Shaping an antibody Fv against a bacterial ketosteroid isomerase-related protein

A glutamate in one loop of this target, flanked by a proline and an arginine, draws side chains from both antibody chains. Nearby lie hydrophobic strand residues, a loop aspartate and a helix bearing positive charges. The target is a bacterial ketosteroid isomerase-related protein, possibly one domain of it, and the binder is an antibody Fv made of VH and VL. All structures and binding effects here are computed, and none is measured.

Target sequence: MKSAAQEILESANAEMAAGNPEGFLAYCTDDIRWEMVGDTLLVGKAAVLAWAKRTYAVAPPQFTADLWIVEHDWLAVHGEITVQDPERGPVHSKYCDLWRIRDGKLAELRAFAIEVA

Starting Fv: VH: QVQLVQSGAEVKKPGSSVKVSCKASGGSLSGRRVSWVRQAPGQGLEWMGWIFVDSGRKNYAQKFQGRVIITADESSNTAYMELNSLKSEDTAVYYCAKNRNSKRRIYGPGSSNELDIWGQGTMVTVSS VL: DIVLTQTPLSLPVSLGDQASISCRSSQSLDELELLVDRHWYLQKPGQSPKLLIYKTSNRASGVPDRFSGSGSGTDFTLKISRVEAEDLGVYFCSQVDVLLKETFGAGTKLELK

Folding the sequences together gives this model.
Amino acid sequence: MKSAAQEILESANAEMAAGNPEGFLAYCTDDIRWEMVGDTLLVGKAAVLAWAKRTYAVAPPQFTADLWIVEHDWLAVHGEITVQDPERGPVHSKYCDLWRIRDGKLAELRAFAIEVA
Amino acid sequence: QVQLVQSGAEVKKPGSSVKVSCKASGGSLSGRRVSWVRQAPGQGLEWMGWIFVDSGRKNYAQKFQGRVIITADESSNTAYMELNSLKSEDTAVYYCAKNRNSKRRIYGPGSSNELDIWGQGTMVTVSS
Amino acid sequence: DIVLTQTPLSLPVSLGDQASISCRSSQSLDELELLVDRHWYLQKPGQSPKLLIYKTSNRASGVPDRFSGSGSGTDFTLKISRVEAEDLGVYFCSQVDVLLKETFGAGTKLELK
């Protein structure tokens, strides 16, 4: 049986995959912290929305989730993601996302992504 | 320091084509976007399009769709701009320029898109 | 298509003056602040354009601190606190959208009175 945290994130991710970053952000806290580890930290829904619209301007991301680990208010998700880049075309990565839930909403992301062939 | 050196001035007749080269030295065009911008005499800057050297992907301003061909040869570190069906209105200085920080990260800070290095310009005169 | 309107088109100054150049985008307010990048270039007589300010307010390498950039709504502004002779030339604003298409303003000629 899936945890409530997993169901929240799956529902949010379905919105992003459908090209609806606003719908994703409805599952987030207003002060959402979105860290792309080693690169930058975005704080708040407006910053994340702008980043998502910029990053996914060509097409929504295509991604899978093949491993879920849930511990208290944290969850870790491993999978693969493909992003259509205006300069490079399809870019394939493996990712591991650490999410924290607060009051039934997504409050923090620590994203690790490594581009693969 | 990267430098962009363009081919020399050209005089062309209406209806003909011109191909301007842009060779990089002191660094590679790998991982870079090369943009072409023109400037008619006494006028402002007009973006024509770009090529991303690694993939060969291109984006052209709508005004030049069907007339412009931008290419790159990574092995010679050279980008090219060809403009066909020339008219007197195409008389201009043609610049190549490159962006800074074309990183391949998906989630990193947005790649820089400012044009930090410009070629010296190539005057193309179209007259009968 | 997006249009960038620069004002003024000609800016006569005396050396030591403050100068301010504005650039207005035809894009709506909700699209501008976070979705596009905005830059300033200087073209001195007989030279290629050179990058001056990138991403609204960042000075390019070697650009003196008398140059500053800011943005508010559909407008972004370049200011020079004390004009020097080497600052004379034509200033162009630009905007780069999320598909990496670029638009330039018509230019502002900074010239001596």
């Amino acid at each position: 049986m899936k945890s409530a945290a997993q169901e929240i994130l799956e529902s949010a991710n379905a919105e992003m995959a459908a090209g609806n970053p606003e719908g994703f952000l409805a599952y987030c806290t207003d002060d959402i912290r979105w860290e792309m580890v080693g690169d930058t930290l975005l704080v708040g829904k407006a910053a994340v929305l702008a980043w998502a619209k910029r990053t996914y301007a060509v097409a929504p991301p295509q991604f899978t989730a093949d491993l879920w680990i849930v511990e208290h208010d944290w969850l870790a998700v491993h999978g693969e993601i493909t992003v259509q880049d205006p300069e490079r075309g399809p870019v394939h990565s493996k990712y591991c996302d650490l999410w924290r839930i607060r009051d039934g909403k997504l409050a923090e992301l620590r994203a690790f992504a490594i581009e693969v062939a | 320091q990267v430098q962009l050196v363009q081919s020399g001035a050209e005089v062309k007749k209406p209806g003909s084509s011109v191909k301007v080269s842009c060779k990089a030295s002191g660094g590679s065009l790998s991982g870079r976007r090369v943009s072409w911008v023109r400037q008619a005499p006494g006028q402002g800057l007009e973006w024509m399009g770009w090529i991303f050297v690694d993939s060969g992907r291109k984006n052209y301003a709508q005004k030049f769709q069907g007339r412009v061909i931008i290419t790159a040869d990574e092995s010679s570190n050279t980008a090219y701009m060809e403009l066909n069906s020339l008219k007197s209105e195409d008389t201009a200085v043609y610049y190549c320029a490159k962006n800074r920080n074309s990183k391949r990260r998906i989630y990193g800070p947005g790649s820089s898109n400012e044009l930090d290095i410009w070629g010296q310009g190539t005057m193309v005169t179209v007259s009968s | 298509d997006i249009v960038l309107t620069q004002t003024p088109l000609s800016l006569p100054v005396s050396l030591g003056d403050q100068a301010s150049i504005s650039c207005r985008s035809s894009q709506s307010l909700d699209e501008l602040e976070l979705l596009v990048d905005r830059h300033w270039y200087l073209q001195k007589p007989g030279q290629s354009p050179k990058l001056l300010i990138y991403k609204t307010s960042n000075r390019a390498s070697g650009v003196p601190d008398r140059f500053s950039g800011s943005g508010s709504g559909t407008d972004f502004t370049l200011k020079i606190s004390r004009v020097e002779a080497e600052d004379l030339g034509v200033y162009f604003c630009s905007q780069v959208d999320v598909l990496l298409k670029e638009t330039f303003g018509a230019g502002t000629k900074l010239e001596l009175k």

Numbering runs sequentially along each chain rather than by an antibody scheme. Binder residues carry VH or VL, and unprefixed residues are the target's, such as that glutamate, Glu87. Each mutant is built on and compared with the current lead, initially the starting Fv.

In the modelled complex, the VL p.Glu31Asp mutant binds more favorably than the starting Fv. Neither side chain makes a lasting contact with the target from this CDR-L1 position, so the contacts do not explain the gain. The shorter acid may influence the loop indirectly. This mutant becomes the current lead.

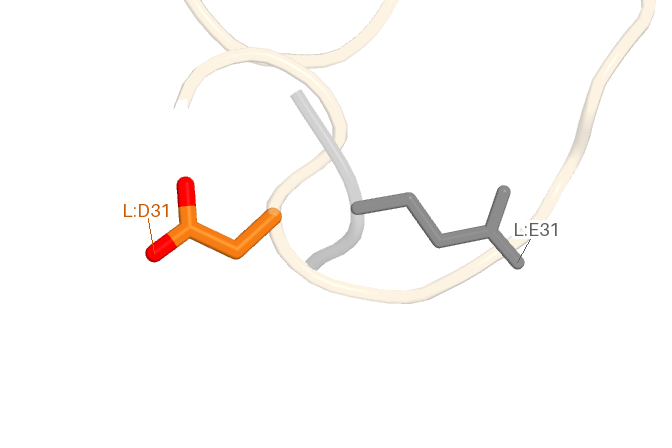
VL p.Glu31Asp, with the old side chain gray and the new one orange; target residues, blue in these close-ups, are too distant to appear. Throughout, dashed lines are the polar contacts of just the one model drawn; some don't hold up in repeat predictions, and the text doesn't count them.

The next mutation is VL p.Leu34Ile, and the predicted outcome is a decline in binding. Both residues rest against helical Ala50 and hydrogen-bond to Arg54 through the backbone. With the contacts unchanged the cause is uncertain, though isoleucine branches closer to the backbone and may suit CDR-L1 less well. The leucine stays.

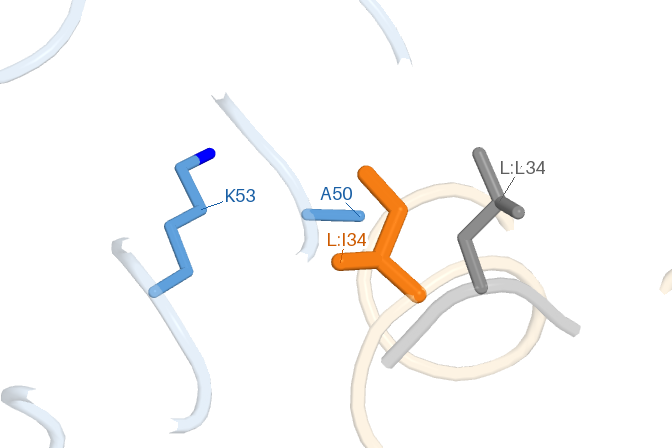
VL p.Leu34Ile beside Ala50 and Lys53.

Altering the binder by VL p.Leu35Trp loosens its predicted grip. The leucine lies against Ala50 and Lys53, whereas the tryptophan keeps only Ala50, and neighboring VL Val36 loses its backbone hydrogen bond to Arg54. The large ring probably disturbs how the loop sits on the helix, and it is not kept.

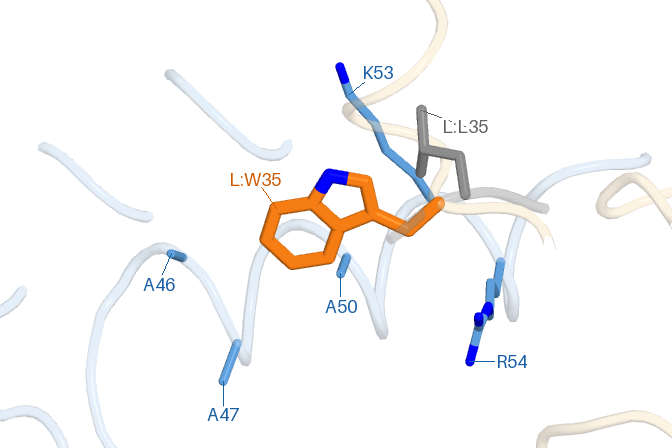
VL p.Leu35Trp with Ala46, Ala47, Ala50, Lys53 and Arg54.

VH p.Arg57Asp leaves the Fv a far weaker binder in the prediction. The CDR-H2 arginine lies along Glu87, Arg88 and Gly89, but the mutant cannot be placed reliably on the target, so its contacts are unknown. Aspartate plausibly lacks the reach to cover this loop and brings negative charge near Glu87. The current lead stands.

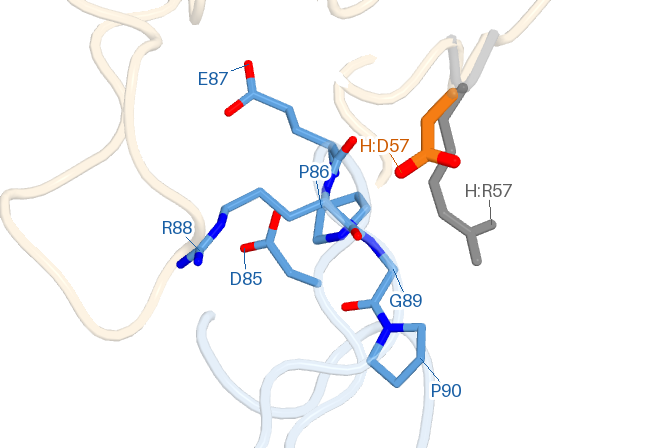
VH p.Arg57Asp, laid onto the earlier design's pose, with the target loop from Asp85 to Pro90.

The computed affinity of VH p.Tyr107Met comes out about even with the current lead. In CDR-H3, the tyrosine nestles among Met36, Trp51, Ile81 and Ala113. Methionine instead meets Ile81 and Val83, while VH Ile106 gains contact with Gly38 and Asp39, including a backbone hydrogen bond to the latter. A flexible hydrophobic side chain seems to serve here, perhaps helped by its neighbor. With no clear gain, tyrosine remains.

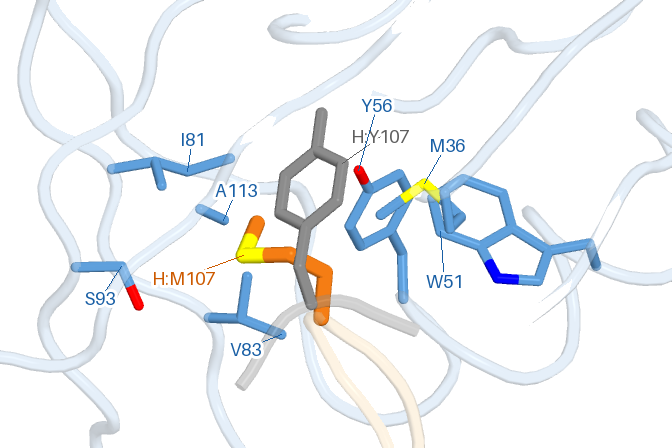
VH p.Tyr107Met among Met36, Trp51, Ile81, Val83 and Ala113.

The VH p.Phe52Trp mutant is predicted to bind the target less favorably than the current lead. Either ring leans on Glu87 from CDR-H2, and VH Arg57 even gains a hydrogen bond to the Pro86 backbone. The contacts reveal no loss, though the added bulk may be awkward here. The mutation is dropped.

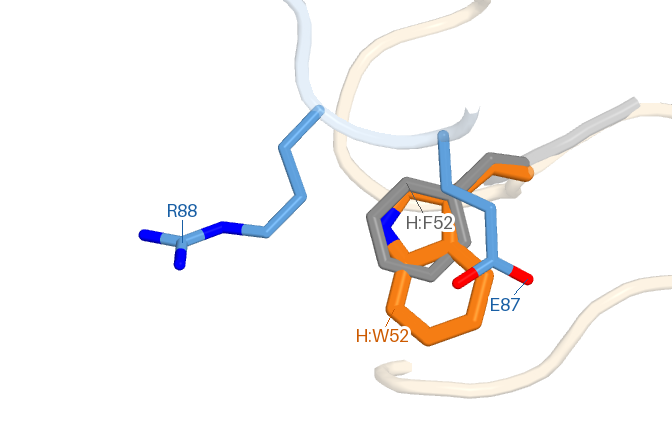
VH p.Phe52Trp next to Glu87 and Arg88.

With VH p.Phe52Arg, the computed result is a decline in binding. The arginine keeps the contact with Glu87 and adds a salt bridge to it, but also presses close to the positive Arg88. Elsewhere, VH Arg105 settles against Asp39 and VH Tyr107 loses Met36. Repulsion and the longer side chain may outweigh the new ion pair, and the current lead is unchanged.

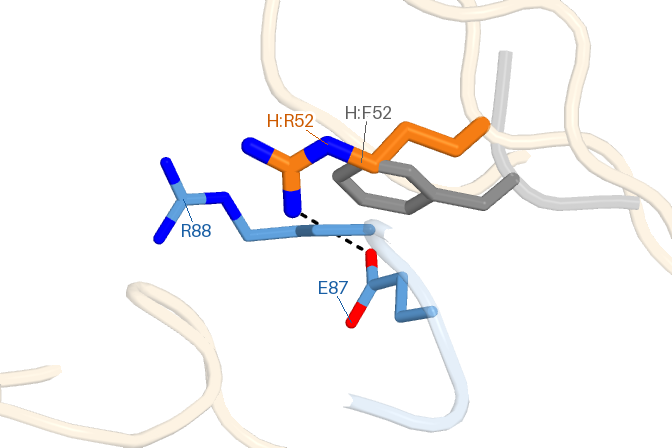
VH p.Phe52Arg next to Glu87 and Arg88.

VL p.Leu100Tyr keeps the modelled grip about as it is. Both side chains reach Pro86 and Glu87 from CDR-L3. Some contacts lapse elsewhere, between VH Arg33 and Glu87, VH Tyr107 and Ile81, and VL Leu99 and Ala57. The position appears to tolerate a ring without profiting from it, so leucine is retained.

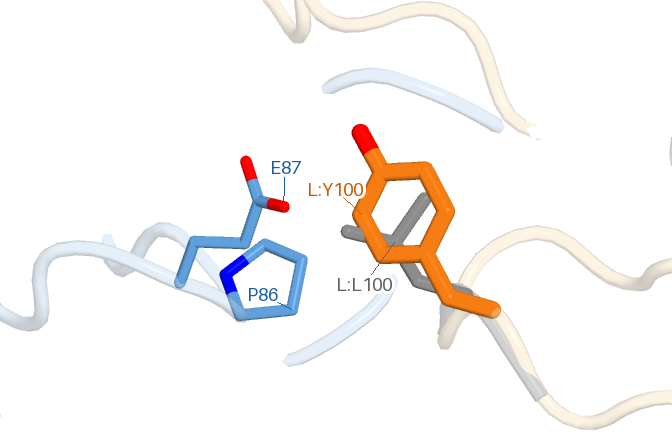
VL p.Leu100Tyr against Pro86 and Glu87.

VH p.Arg105Glu makes the Fv a weaker predicted binder. The CDR-H3 arginine forms a salt bridge with Asp39, which the glutamate only grazes. Trading an attractive pair for two like charges is the likely cost, and the arginine stays.

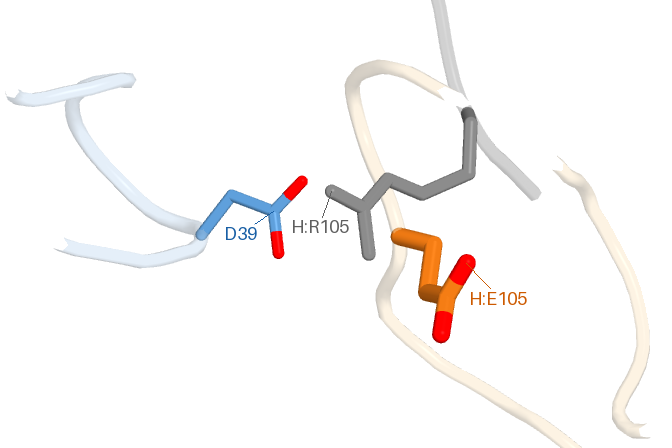
VH p.Arg105Glu near Asp39, with the old binder laid onto the new pose.

Set against the current lead, VH p.Phe52Ile comes out ahead in predicted affinity. Isoleucine still touches Glu87, and VH Ile106 gains contact with Met36 and Asp39, including a backbone hydrogen bond to Asp39. VH Arg104 no longer sits near the like-charged Arg88, although VH Arg33 loses its close packing with Glu87 and VH Ser55 its hydrogen bond to that residue's backbone. Given the tryptophan and arginine results, a compact hydrophobic residue may let the surrounding loops settle better. This mutant becomes the current lead, carrying VL p.Glu31Asp with it.

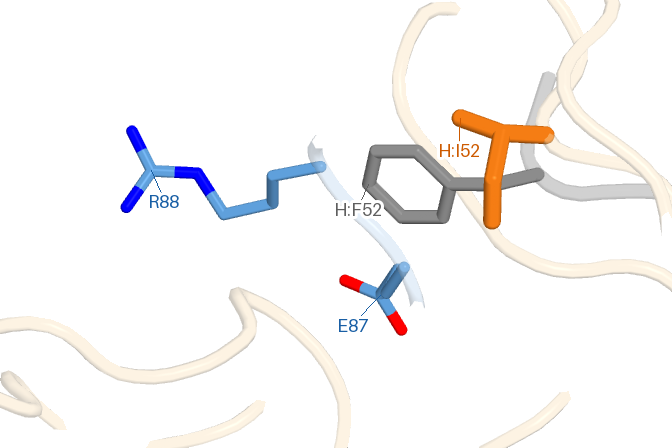
VH p.Phe52Ile next to Glu87 and Arg88.

In the modelled complex, the VH p.Arg57Lys mutant is expected to bind far less favorably than the current lead. Arginine now lies across Arg88 and Gly89, while lysine merely brushes Pro86 and Glu87. Since the charge is preserved, arginine's reach and flat guanidinium group probably matter. Lysine is not adopted.

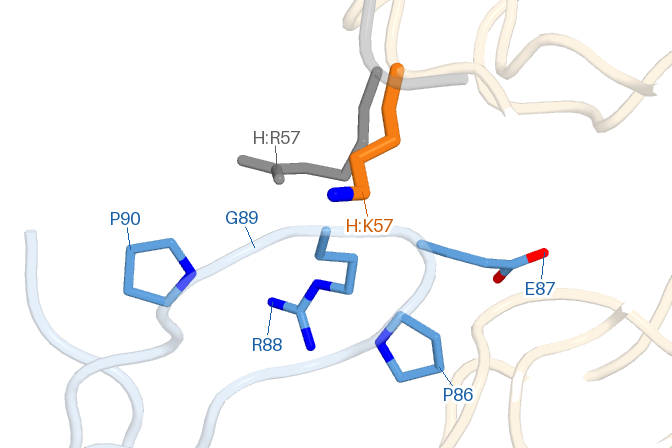
VH p.Arg57Lys with the target loop from Pro86 to Pro90.

The mutation VH p.Arg105Ser brings a steep decline in predicted binding. A hydrogen bond to Asp39 replaces the salt bridge. VH Ile106 picks up Ala113 but loses Met36 and its backbone bond to Asp39, VH Trp50 leaves Glu87, and VH Arg104 again nears Arg88. As with glutamate, losing the ion pair appears costly, and here the disturbance spreads. The current lead holds.

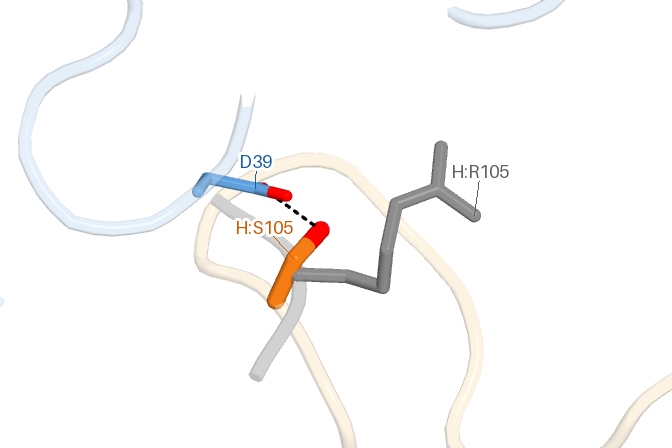
VH p.Arg105Ser near Asp39.

VH p.Arg57Gln greatly loosens the computed grip. Glutamine touches Glu87 instead of Arg88 and Gly89. VH Gly108 loses its backbone hydrogen bond to Arg88, and VH Tyr107 gives up Ile81 and Ala113 while gaining Thr55. Closer contact between VH Arg105 and Asp39 evidently does not compensate. With acidic, basic and neutral replacements all faring poorly, arginine's own shape seems necessary, and it stays.

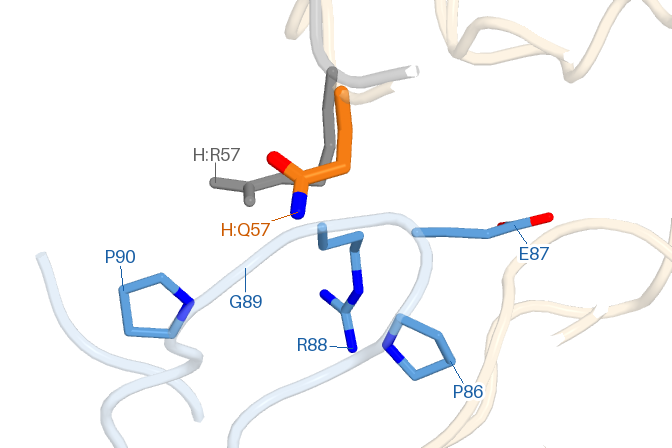
VH p.Arg57Gln with the target loop from Pro86 to Pro90.

VH p.Ser111Glu yields a weaker binder in the model. This CDR-H3 serine hydrogen-bonds to Glu87 through both backbone and side chain, whereas glutamate makes no stable contact. VH Gly110 also loses its backbone bond to Glu87, and VH Pro109 trades Asp85 for Pro86. VL Asp31 gains a salt bridge with Lys53, while VL Leu35 loses Ala50. A larger, negative residue probably cannot sit so close to Glu87, and serine is kept.

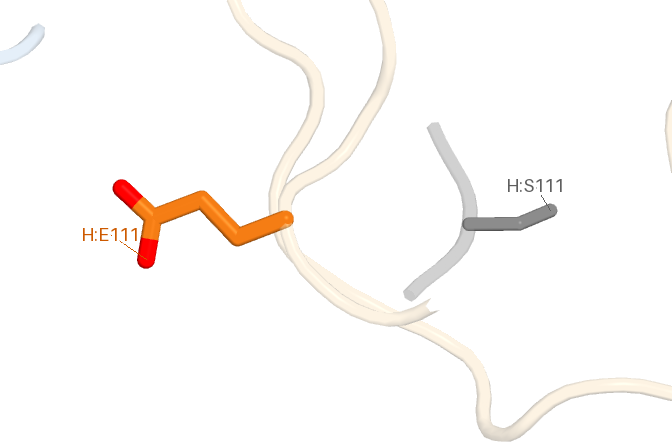
VH p.Ser111Glu, with the old binder laid onto the new pose and no target residue near enough to draw.

The predicted affinity of VH p.Tyr107Asp falls far behind the current lead. Tyrosine fills the patch formed by Met36, Trp51, Ile81, Val83 and Ala113. Aspartate retains only Met36, plus a backbone hydrogen bond with Trp51. The whole pose shifts, VH Trp50 loses Glu87, and VH Ile106 loses Met36 and its backbone bond to Asp39. Unlike methionine, a short charged group likely cannot satisfy this greasy surface, and it is discarded.

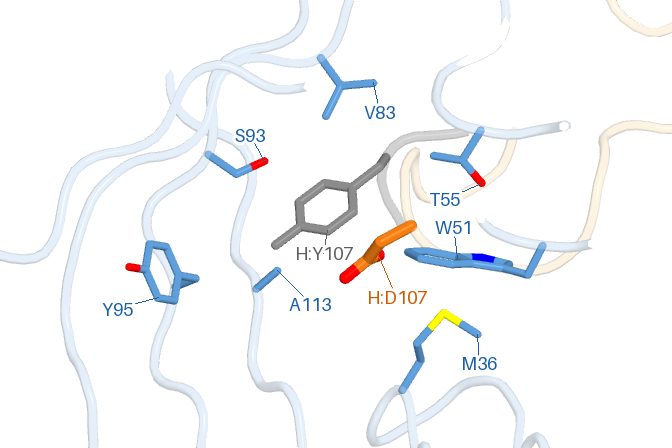
VH p.Tyr107Asp among Met36, Trp51, Thr55, Val83, Ser93, Tyr95 and Ala113.

The best design overall carries VL p.Glu31Asp and VH p.Phe52Ile. It is predicted to bind far better than the starting Fv, with a confidently modelled interface.

Final Fv: VH: QVQLVQSGAEVKKPGSSVKVSCKASGGSLSGRRVSWVRQAPGQGLEWMGWIIVDSGRKNYAQKFQGRVIITADESSNTAYMELNSLKSEDTAVYYCAKNRNSKRRIYGPGSSNELDIWGQGTMVTVSS VL: DIVLTQTPLSLPVSLGDQASISCRSSQSLDDLELLVDRHWYLQKPGQSPKLLIYKTSNRASGVPDRFSGSGSGTDFTLKISRVEAEDLGVYFCSQVDVLLKETFGAGTKLELK

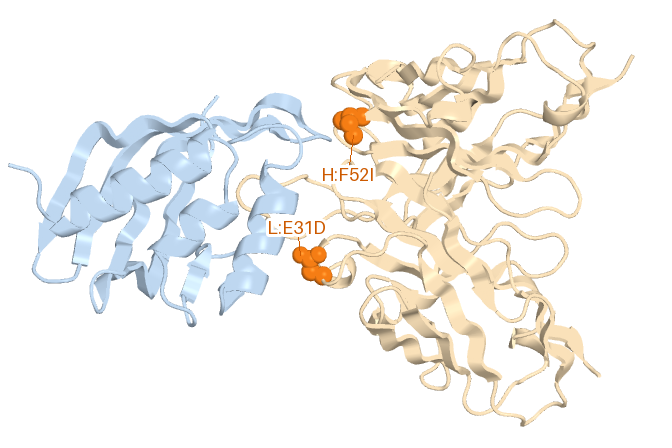
The final complex, with the target pale blue, the binder pale orange and the side chains changed from the start as orange spheres.

The predictions favor a binder that wraps the Glu87 loop closely, with arginine at VH 57 across Arg88 and Gly89, compact isoleucine at VH 52, and small, hydrogen-bonding serine at VH 111. VH Arg33 pairs with Glu87, and VL 100 accepts leucine or tyrosine. CDR-H3 does best with arginine at VH 105 facing Asp39 and a sizeable hydrophobic residue, tyrosine or methionine, at VH 107. Along the helix, leucines are preferred at VL 34 and 35, with VL Asp37 paired to Arg54, while aspartate is favored at VL 31 for unclear reasons. The predictions discourage replacing VH Arg57 or VH Arg105, adding bulk at VH 52 or VL 35, and placing acids against Glu87, Asp39 or the hydrophobic patch.